The target was a bacterial DUF6980 domain-containing protein.

Target sequence: MHCCDAMDRHANVTCEDHEDPFDCPDALVQFSARFQEYGLIIHDGGRSSSIIDFCPWCGRRLPESQRDRWFDELERRGIDPWEDELPPEFEDDRWLKSDSAEPH

Starting nanobody (VHH), numbered sequentially along the chain: EVQLVESGGGLVQPGGSLRLSCAASGFTFSDYWMYWVRQAPGKGLEWVSEINENGDYTKYADSVEGRFTISRDNAKNTLYLQMNSLRPEDTAVYYCAKDRYIGYSGKGGKDSRGQGTLVTVSS

Folding the sequences together gives this model.
């Protein structure tokens, strides 16, 4: 669940004509389950987004991005995310659940 | 088809500086987060720094924070790493790496990194 109903709607927007939210003119927010990371979509014809730390609707602080921890965990396991096959749990938020005992 | 070519490595004394460059082709450079990673002799691959698509977000490993600066020029399809106050422990092959994902989609294409450029910091 996101921080408020407005964020839930914007992070889960679907677009009948576009599978990719970057192509959907009504999409405002990108959420990465893998990284637990929020961005505002920049509709400039590319795939840019601006990372945000606070919800633009309710004003609450958003969870911290896990992007750095994702790379640190792969490094700790000796996995090269650019050359090796990733463990399947690292393609979404599953890696966070299996690693709850590791972050210490 | 994705090509990443690092350059600018070399031998430098401790306390010195180097600027690494990475020329990118075969993909839309401005759509991807980019990374610098390194591999010291006998060690595993170490994440060094990251930069988002338009360059307004950067982050660094604790070991290089305050000494290294990542940047990109999307008009030239080039990624940079400015390395200052170099230490012997910075000796490594440095690789430019492309994120496999576009934003949150999970379908960005194959991950890739270049062949690397050697940085040797030795007195």
């Amino acid at each position: 669940m996101h921080c408020c109903d407005a964020m839930d709607r914007h992070a889960n927007v679907t677009c009948e004509d576009h599978e990719d939210p970057f192509d959907c003119p009504d999409a405002l927010v990108q959420f990465s389950a893998r990284f637990q990371e929020y961005g505002l979509i920049i509709h400039d014809g590319g795939r840019s987004s601006s990372i945000i730390d606070f919800c633009p609707w309710c004003g609450r602080r958003l969870p911290e991005s896990q992007r750095d921890r994702w790379f640190d965990e792969l490094e700790r396991r000796g996995i090269d995310p650019w050359e090796d096959e990733l463990p399947p749990e690292f393609e979404d938020d599953r890696w966070l659940k299996s690693d709850s005992a590791e972050p210490h | 088809e994705v090509q990443l070519v690092e350059s600018g490595g070399g031998l430098v004394q401790p306390g010195g500086s180097l600027r690494l460059s990475c020329a990118a082709s075969g993909f839309t450079f401005s759509d991807y987060w980019m990374y610098w990673v390194r591999q010291a002799p006998g060690k595993g691959l170490e994440w060094v720094s990251e930069i988002n698509e338009n360059g307004d977000y950067t982050k660094y490993a604790d070991s290089v924070e305050g000494r290294f600066t990542i940047s990109r020029d999307n008009a030239k399809n080039t990624l940079y790493l400015q390395m200052n106050s170099l230490r012997p422990e910075d000796t490594a092959v440095y690789y430019c790496a492309k994120d496999r994902y576009i934003g949150y989609s999970g379908k960005g294409g194959k991950d890739s990194r270049g062949q690397g450029t050697l940085v040797t910091v030795s007195s």

All structures and binding outcomes here are computed predictions, with no measured affinities behind them.

The first design, Y57R+G106E, was predicted to be severely damaging. In the starting nanobody, Tyr57 of CDR2 lay against target Ile51, while Gly106 of CDR3 had no steady partner. The variant could not be placed reliably on the target, so neither replacement could be singled out.

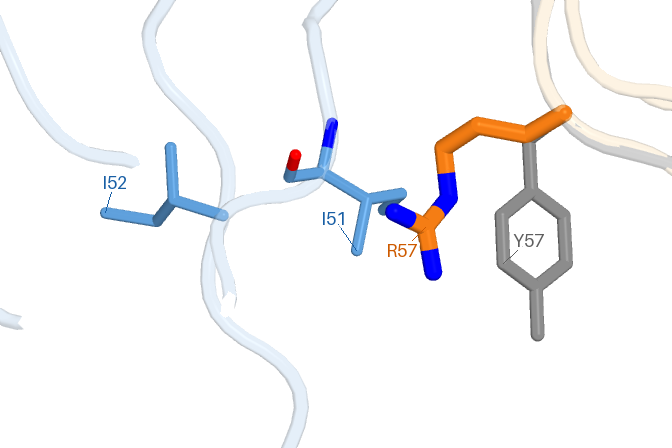
Y57R overlaid on the earlier pose near target Ile51 and Ile52, with the old side chain gray, the new one orange and target residues blue. Only one of the repeated predictions is pictured each time, with dashes for its possible hydrogen bonds; the description keeps to bonds found in a majority of the models.

I102A+D111G was predicted to be highly advantageous. In CDR3, Ile102 had rested on target Arg47 and Asp111 on target Trp82. Now the backbone of Ala102 hydrogen-bonded to Arg47, and that of Gly111 to the backbone of Trp82, although binder Tyr104 left target Pro21. Smaller side chains may have let the loop's main chain approach more closely. The pair was carried forward as the best design so far.

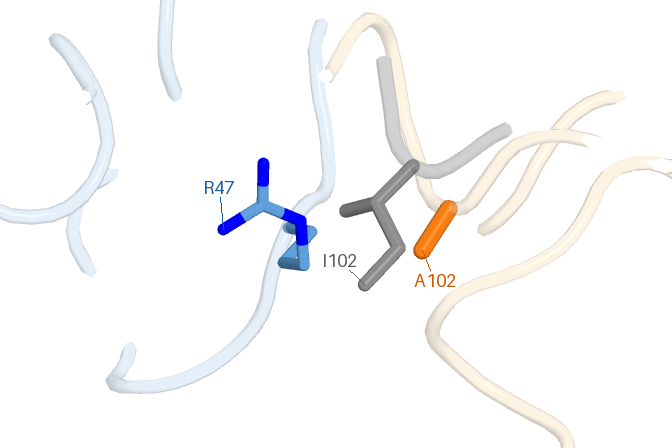
I102A beside target Arg47.

For N52E+E53D in CDR2, the predicted effect was strongly damaging. Binder Asn52 had hydrogen-bonded to the backbone of target Ser49; glutamate instead bonded to the Ile51 backbone and leaned on Ser50 and Ile51. Binder position 53 stayed against target Ser48, but binder Asp56 lost its hydrogen bond to target Ser50, and Tyr104 its contact with target Phe31. The longer Glu52 may have shifted the loop along this target strand.

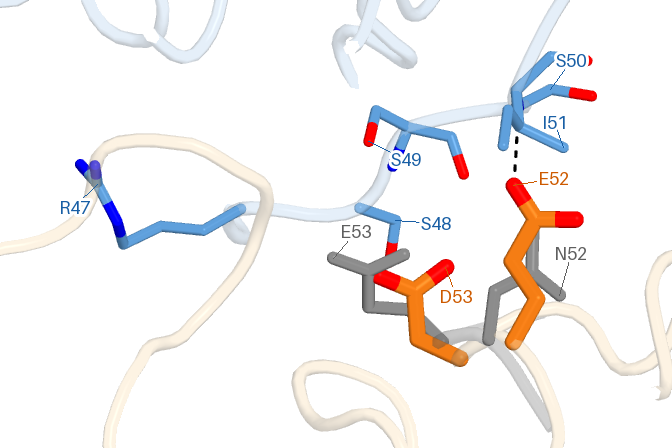
N52E+E53D along target residues Arg47 to Ile51.

D56N+G106Q was predicted to be very damaging. Binder Asn56 preserved the aspartate's hydrogen bond to target Ser50 but not its packing, and Gln106, like the glycine, only grazed the target around Arg34. Farther away, binder Trp33 and Trp47 lost contact with target Glu37 and Asp68, respectively. New contacts with target Arg47 and Trp82 apparently did not compensate.

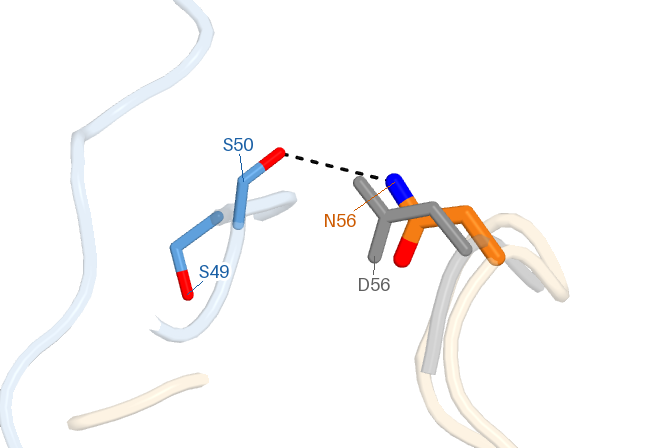
D56N beside target Ser49 and Ser50.

G106D alone was predicted to be tolerated, with essentially no change, and was not kept. Binder Gly106 had brushed target Arg34 and Glu91, and aspartate brushed only Arg34, while binder Tyr104 gained a hydrogen bond to target Glu37. The new carboxylate formed no salt bridge, perhaps because it sat at the rim of the interface.

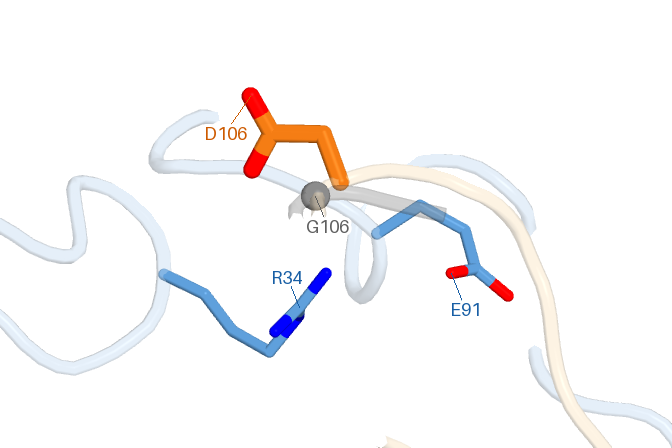
G106D near target Arg34 and Glu91.

The prediction for G103S was strongly damaging. This CDR3 position merely exchanged a glancing contact with target Arg47 for one with Gln30, but its neighbors changed more. Binder Ala102 lost its backbone hydrogen bond to target Arg47, and Tyr104 left target Ser32 while picking up Pro21 and Phe22. Glycine probably allowed a loop conformation that serine disfavored.

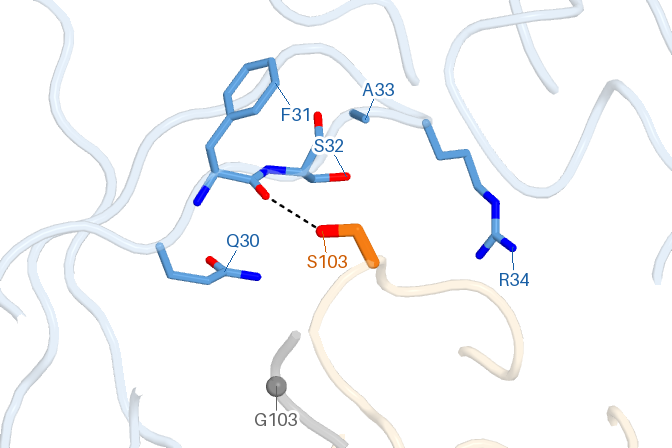
G103S near target Gln30 to Arg34, with the old binder overlaid on the new pose.

Y57R+Y101W was predicted to be advantageous. Binder Arg57 retained the tyrosine's packing against target Ile51 and added a salt bridge to target Asp53, as suits a long aliphatic stem with a charged tip. In CDR3, Tyr101 had contacted target Arg34 and Trp70; the larger indole reached Phe35 and Leu86 as well. Binder Asn54 also gained a hydrogen bond to target Ser48. Both replacements entered the best design so far, so Arg57 could be accommodated here despite its earlier showing alongside G106E.

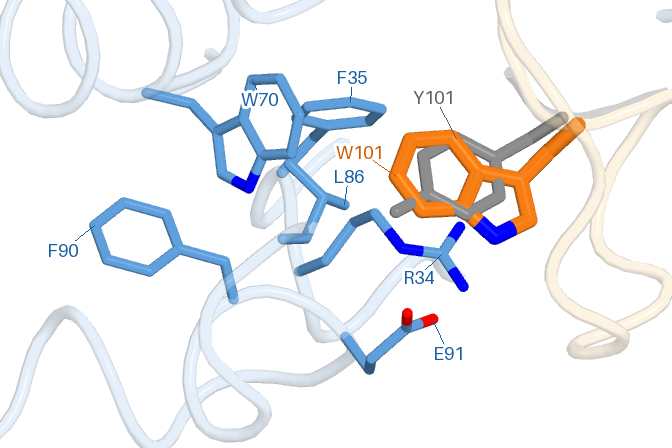
Y101W among target Arg34, Phe35, Trp70 and Leu86.

W33Y in CDR1 was predicted to be severely damaging. Binder Trp33 had spanned target Glu37, Ile51 and Arg67, whereas tyrosine reached only Arg67. The hydrogen bonds from binder Asn52, Asn54 and Asp56 to target Ser49, Ser48 and Ser50 disappeared too, suggesting that the broad indole also helped seat CDR2.

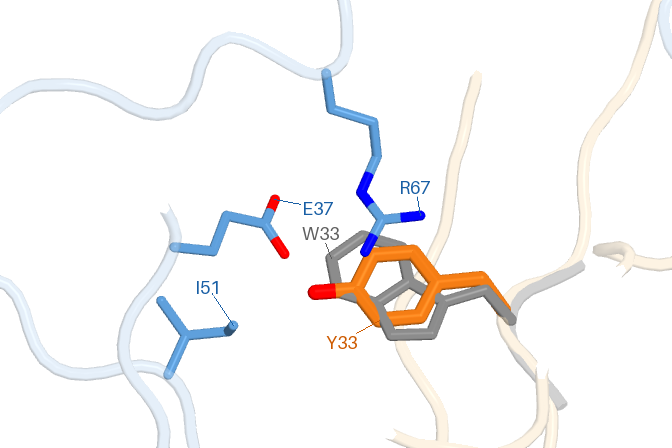
W33Y with target Glu37, Ile51 and Arg67.

With D31S, the predicted effect was damaging. Asp31 of CDR1 had lain against target Arg47 and hydrogen-bonded to its backbone. Serine only skimmed Gly46 and Arg47, probably being too short to keep that bond.

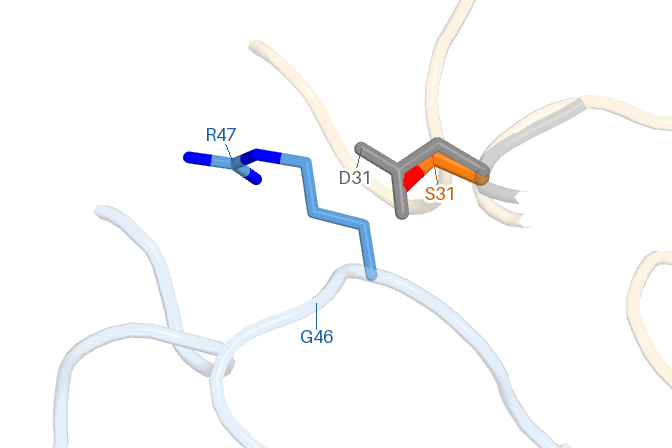
D31S beside target Gly46 and Arg47.

The reversal W101Y was predicted to be highly damaging. Binder Tyr101 still met target Arg34, Trp70 and Leu86, and its backbone bonded to Arg34, but it missed Phe35. Despite some gains elsewhere, binder Asn52 and Asn54 lost their hydrogen bonds, and Ala102 its packing against target Arg47. This design isolated Trp101 as important, at least with Arg57 present, plausibly because its larger ring covered the hydrophobic patch better.

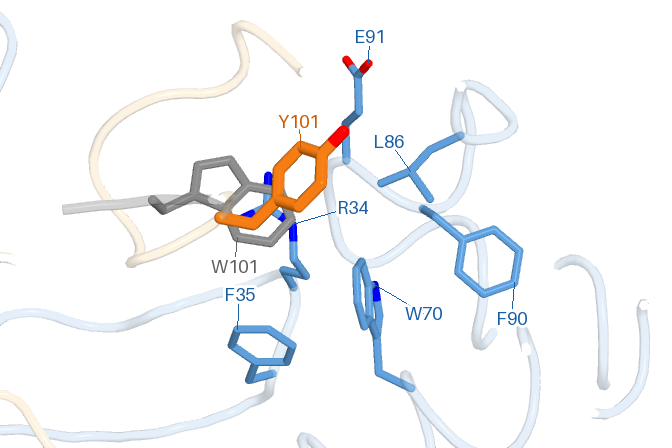
W101Y among target Arg34, Phe35, Trp70 and Leu86.

A97I came out as very damaging in the prediction. Ala97, at the base of CDR3, had sat against target Trp82, and with isoleucine no dependable complex emerged. The branched side chain likely took up room that the target's indole needed.

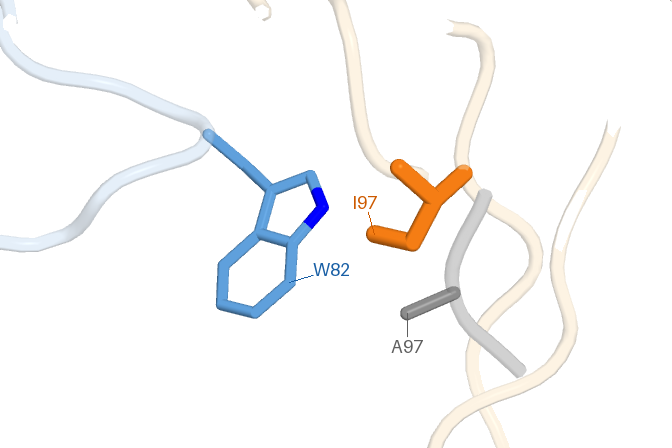
A97I beside target Trp82.

W33E+Y104T was predicted to be strongly damaging. Binder Glu33 traded the tryptophan's broad packing for a salt bridge to target Arg67. In CDR3, Thr104 hydrogen-bonded to target Gln30 and Ser32 but lacked the tyrosine's packing across Gln30, Phe31 and Ser32. Other polar contacts appeared, while CDR2 loosened at target Ser48 and Ser50. Polar bonds seemed a poor substitute for aromatic surface here.

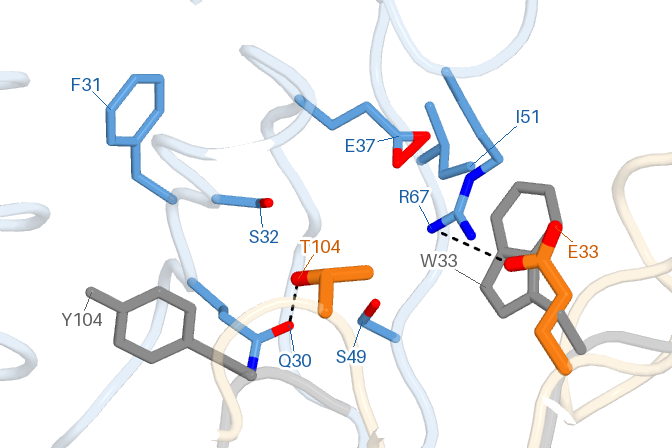
W33E+Y104T with target Gln30, Phe31, Ser32, Glu37, Ile51 and Arg67.

For D31P+D56G, the prediction was severely damaging. Binder Asp31 and Asp56 had hydrogen-bonded to the target's Arg47 backbone and Ser50, respectively, and the variant found no convincing position on the target. Neither new residue can make such a side-chain bond, and both alter backbone flexibility, so either could have been responsible.

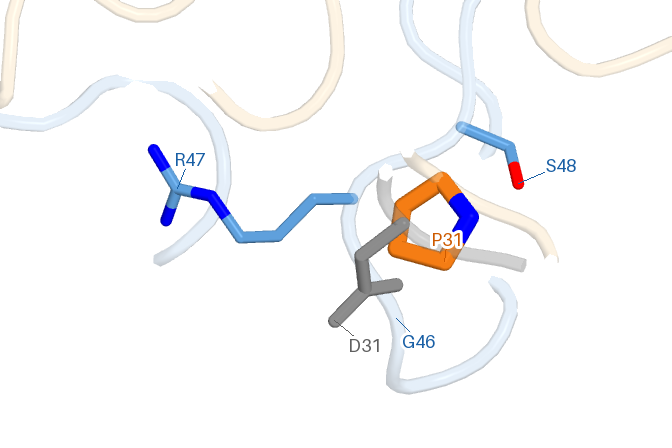
D31P near target Gly46, Arg47 and Ser48.

W33Y+Y104F was predicted to be very damaging. Binder Phe104 left target Phe31 but kept Gln30 and Ser32 and spread onto Glu37, Tyr38, Gly39 and Ile51. Binder Tyr33 again retained only target Arg67, and Asn52 and Asn54 in CDR2 again lost their hydrogen bonds. Although the phenylalanine reached residues that Trp33 had covered, it did not rescue W33Y.

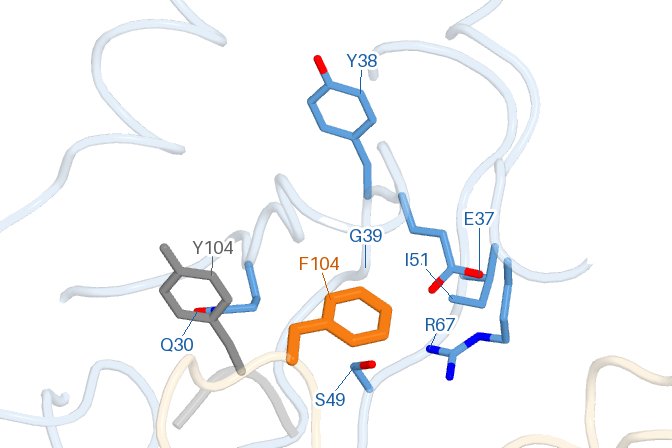
Y104F among target Gln30, Glu37, Tyr38, Gly39 and Ile51.

The predicted effect of W33D+D56M was highly damaging. It removed binder Trp33 from target Glu37, Ile51 and Arg67, and binder Asp56 from target Ser50. No trustworthy arrangement remained to inspect, but the result matched the other designs lacking Trp33.

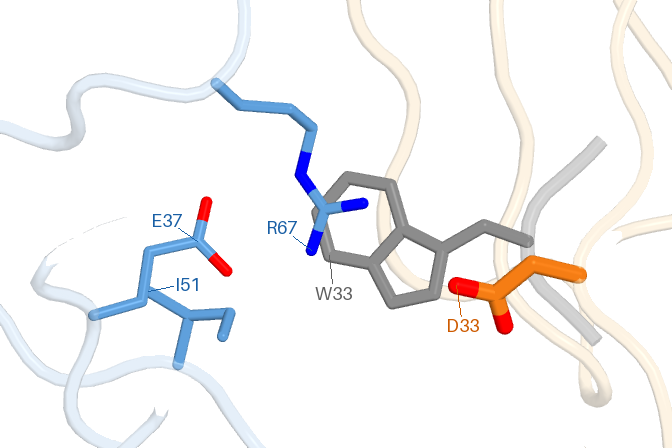
W33D with target Glu37, Ile51 and Arg67.

E53V+Y104F was predicted to be strongly damaging. Binder Val53 touched target Ser48 as the glutamate had. Binder Phe104 lost the backbone hydrogen bond to target Gln30 and exchanged Phe31 and Ser32 for Phe35 and Glu37. In CDR2, Asn52 and Asn54 lost their hydrogen bonds and Asp56 its packing. The contacts did not reveal which replacement cost more.

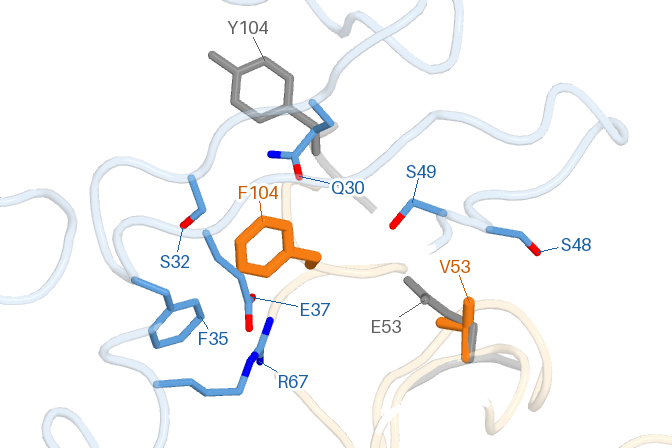
E53V+Y104F near target Gln30, Phe35, Glu37 and Ser48, with the old binder overlaid on the new pose.

E50M was predicted to be advantageous and was kept. Glu50 of CDR2 had sat close to target Asp68, a like charge, whereas methionine nestled against the helical target residues Arg67, Asp68 and Phe71. It probably relieved repulsion while adding flexible hydrophobic surface. Binder Trp47 gained contacts with target Asp72 and Glu75, and Gly108 a backbone hydrogen bond to target Glu91. These changes apparently outweighed the hydrogen bonds lost from binder Asn54 and Ala102, and the departure of Tyr104 from target Phe31.

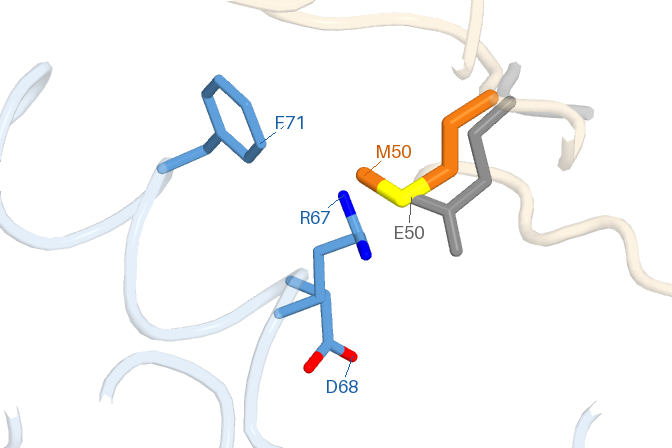
E50M with target Arg67, Asp68 and Phe71.

The best design overall carried E50M+Y57R+Y101W+I102A+D111G, a combination predicted to be highly advantageous relative to the start, with a confidently modelled interface.

Final sequence: EVQLVESGGGLVQPGGSLRLSCAASGFTFSDYWMYWVRQAPGKGLEWVSMINENGDRTKYADSVEGRFTISRDNAKNTLYLQMNSLRPEDTAVYYCAKDRWAGYSGKGGKGSRGQGTLVTVSS

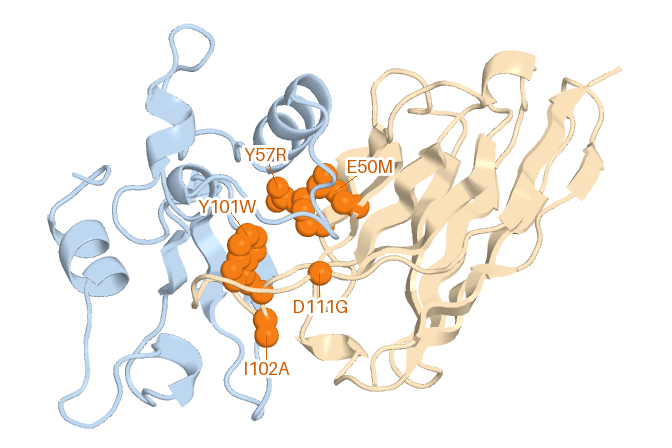
The whole final complex, with the target pale blue, the binder pale orange and side chains that differ from the start as orange spheres.

Against this target, the predictions favored tryptophan at binder position 33, over target Ile51 and Arg67, and at 101, against target Arg34, Phe35, Trp70 and Leu86; even tyrosine fell well short at both. They preferred neutral, hydrophobic methionine at binder position 50 beside target Asp68. Binder Arg57 paired with target Asp53, though its own benefit was never isolated. Target Trp82 was held by binder Tyr35, Val37 and Arg113, with small Ala97 and Gly111 apparently leaving it room. Small residues were likewise favored at binder 102 and 103 near target Arg47, as were the short polar Asp31, Asn52 and Asp56 along the target's Arg47 to Ser50 stretch, although the last two were changed only in paired replacements.

The predictions argued against an acid at binder position 50, added bulk at 97 or 103, shrinking the tryptophans at 33 or 101, and disturbing the hydrogen bonds from CDR2 to target Ser49 and Ser50.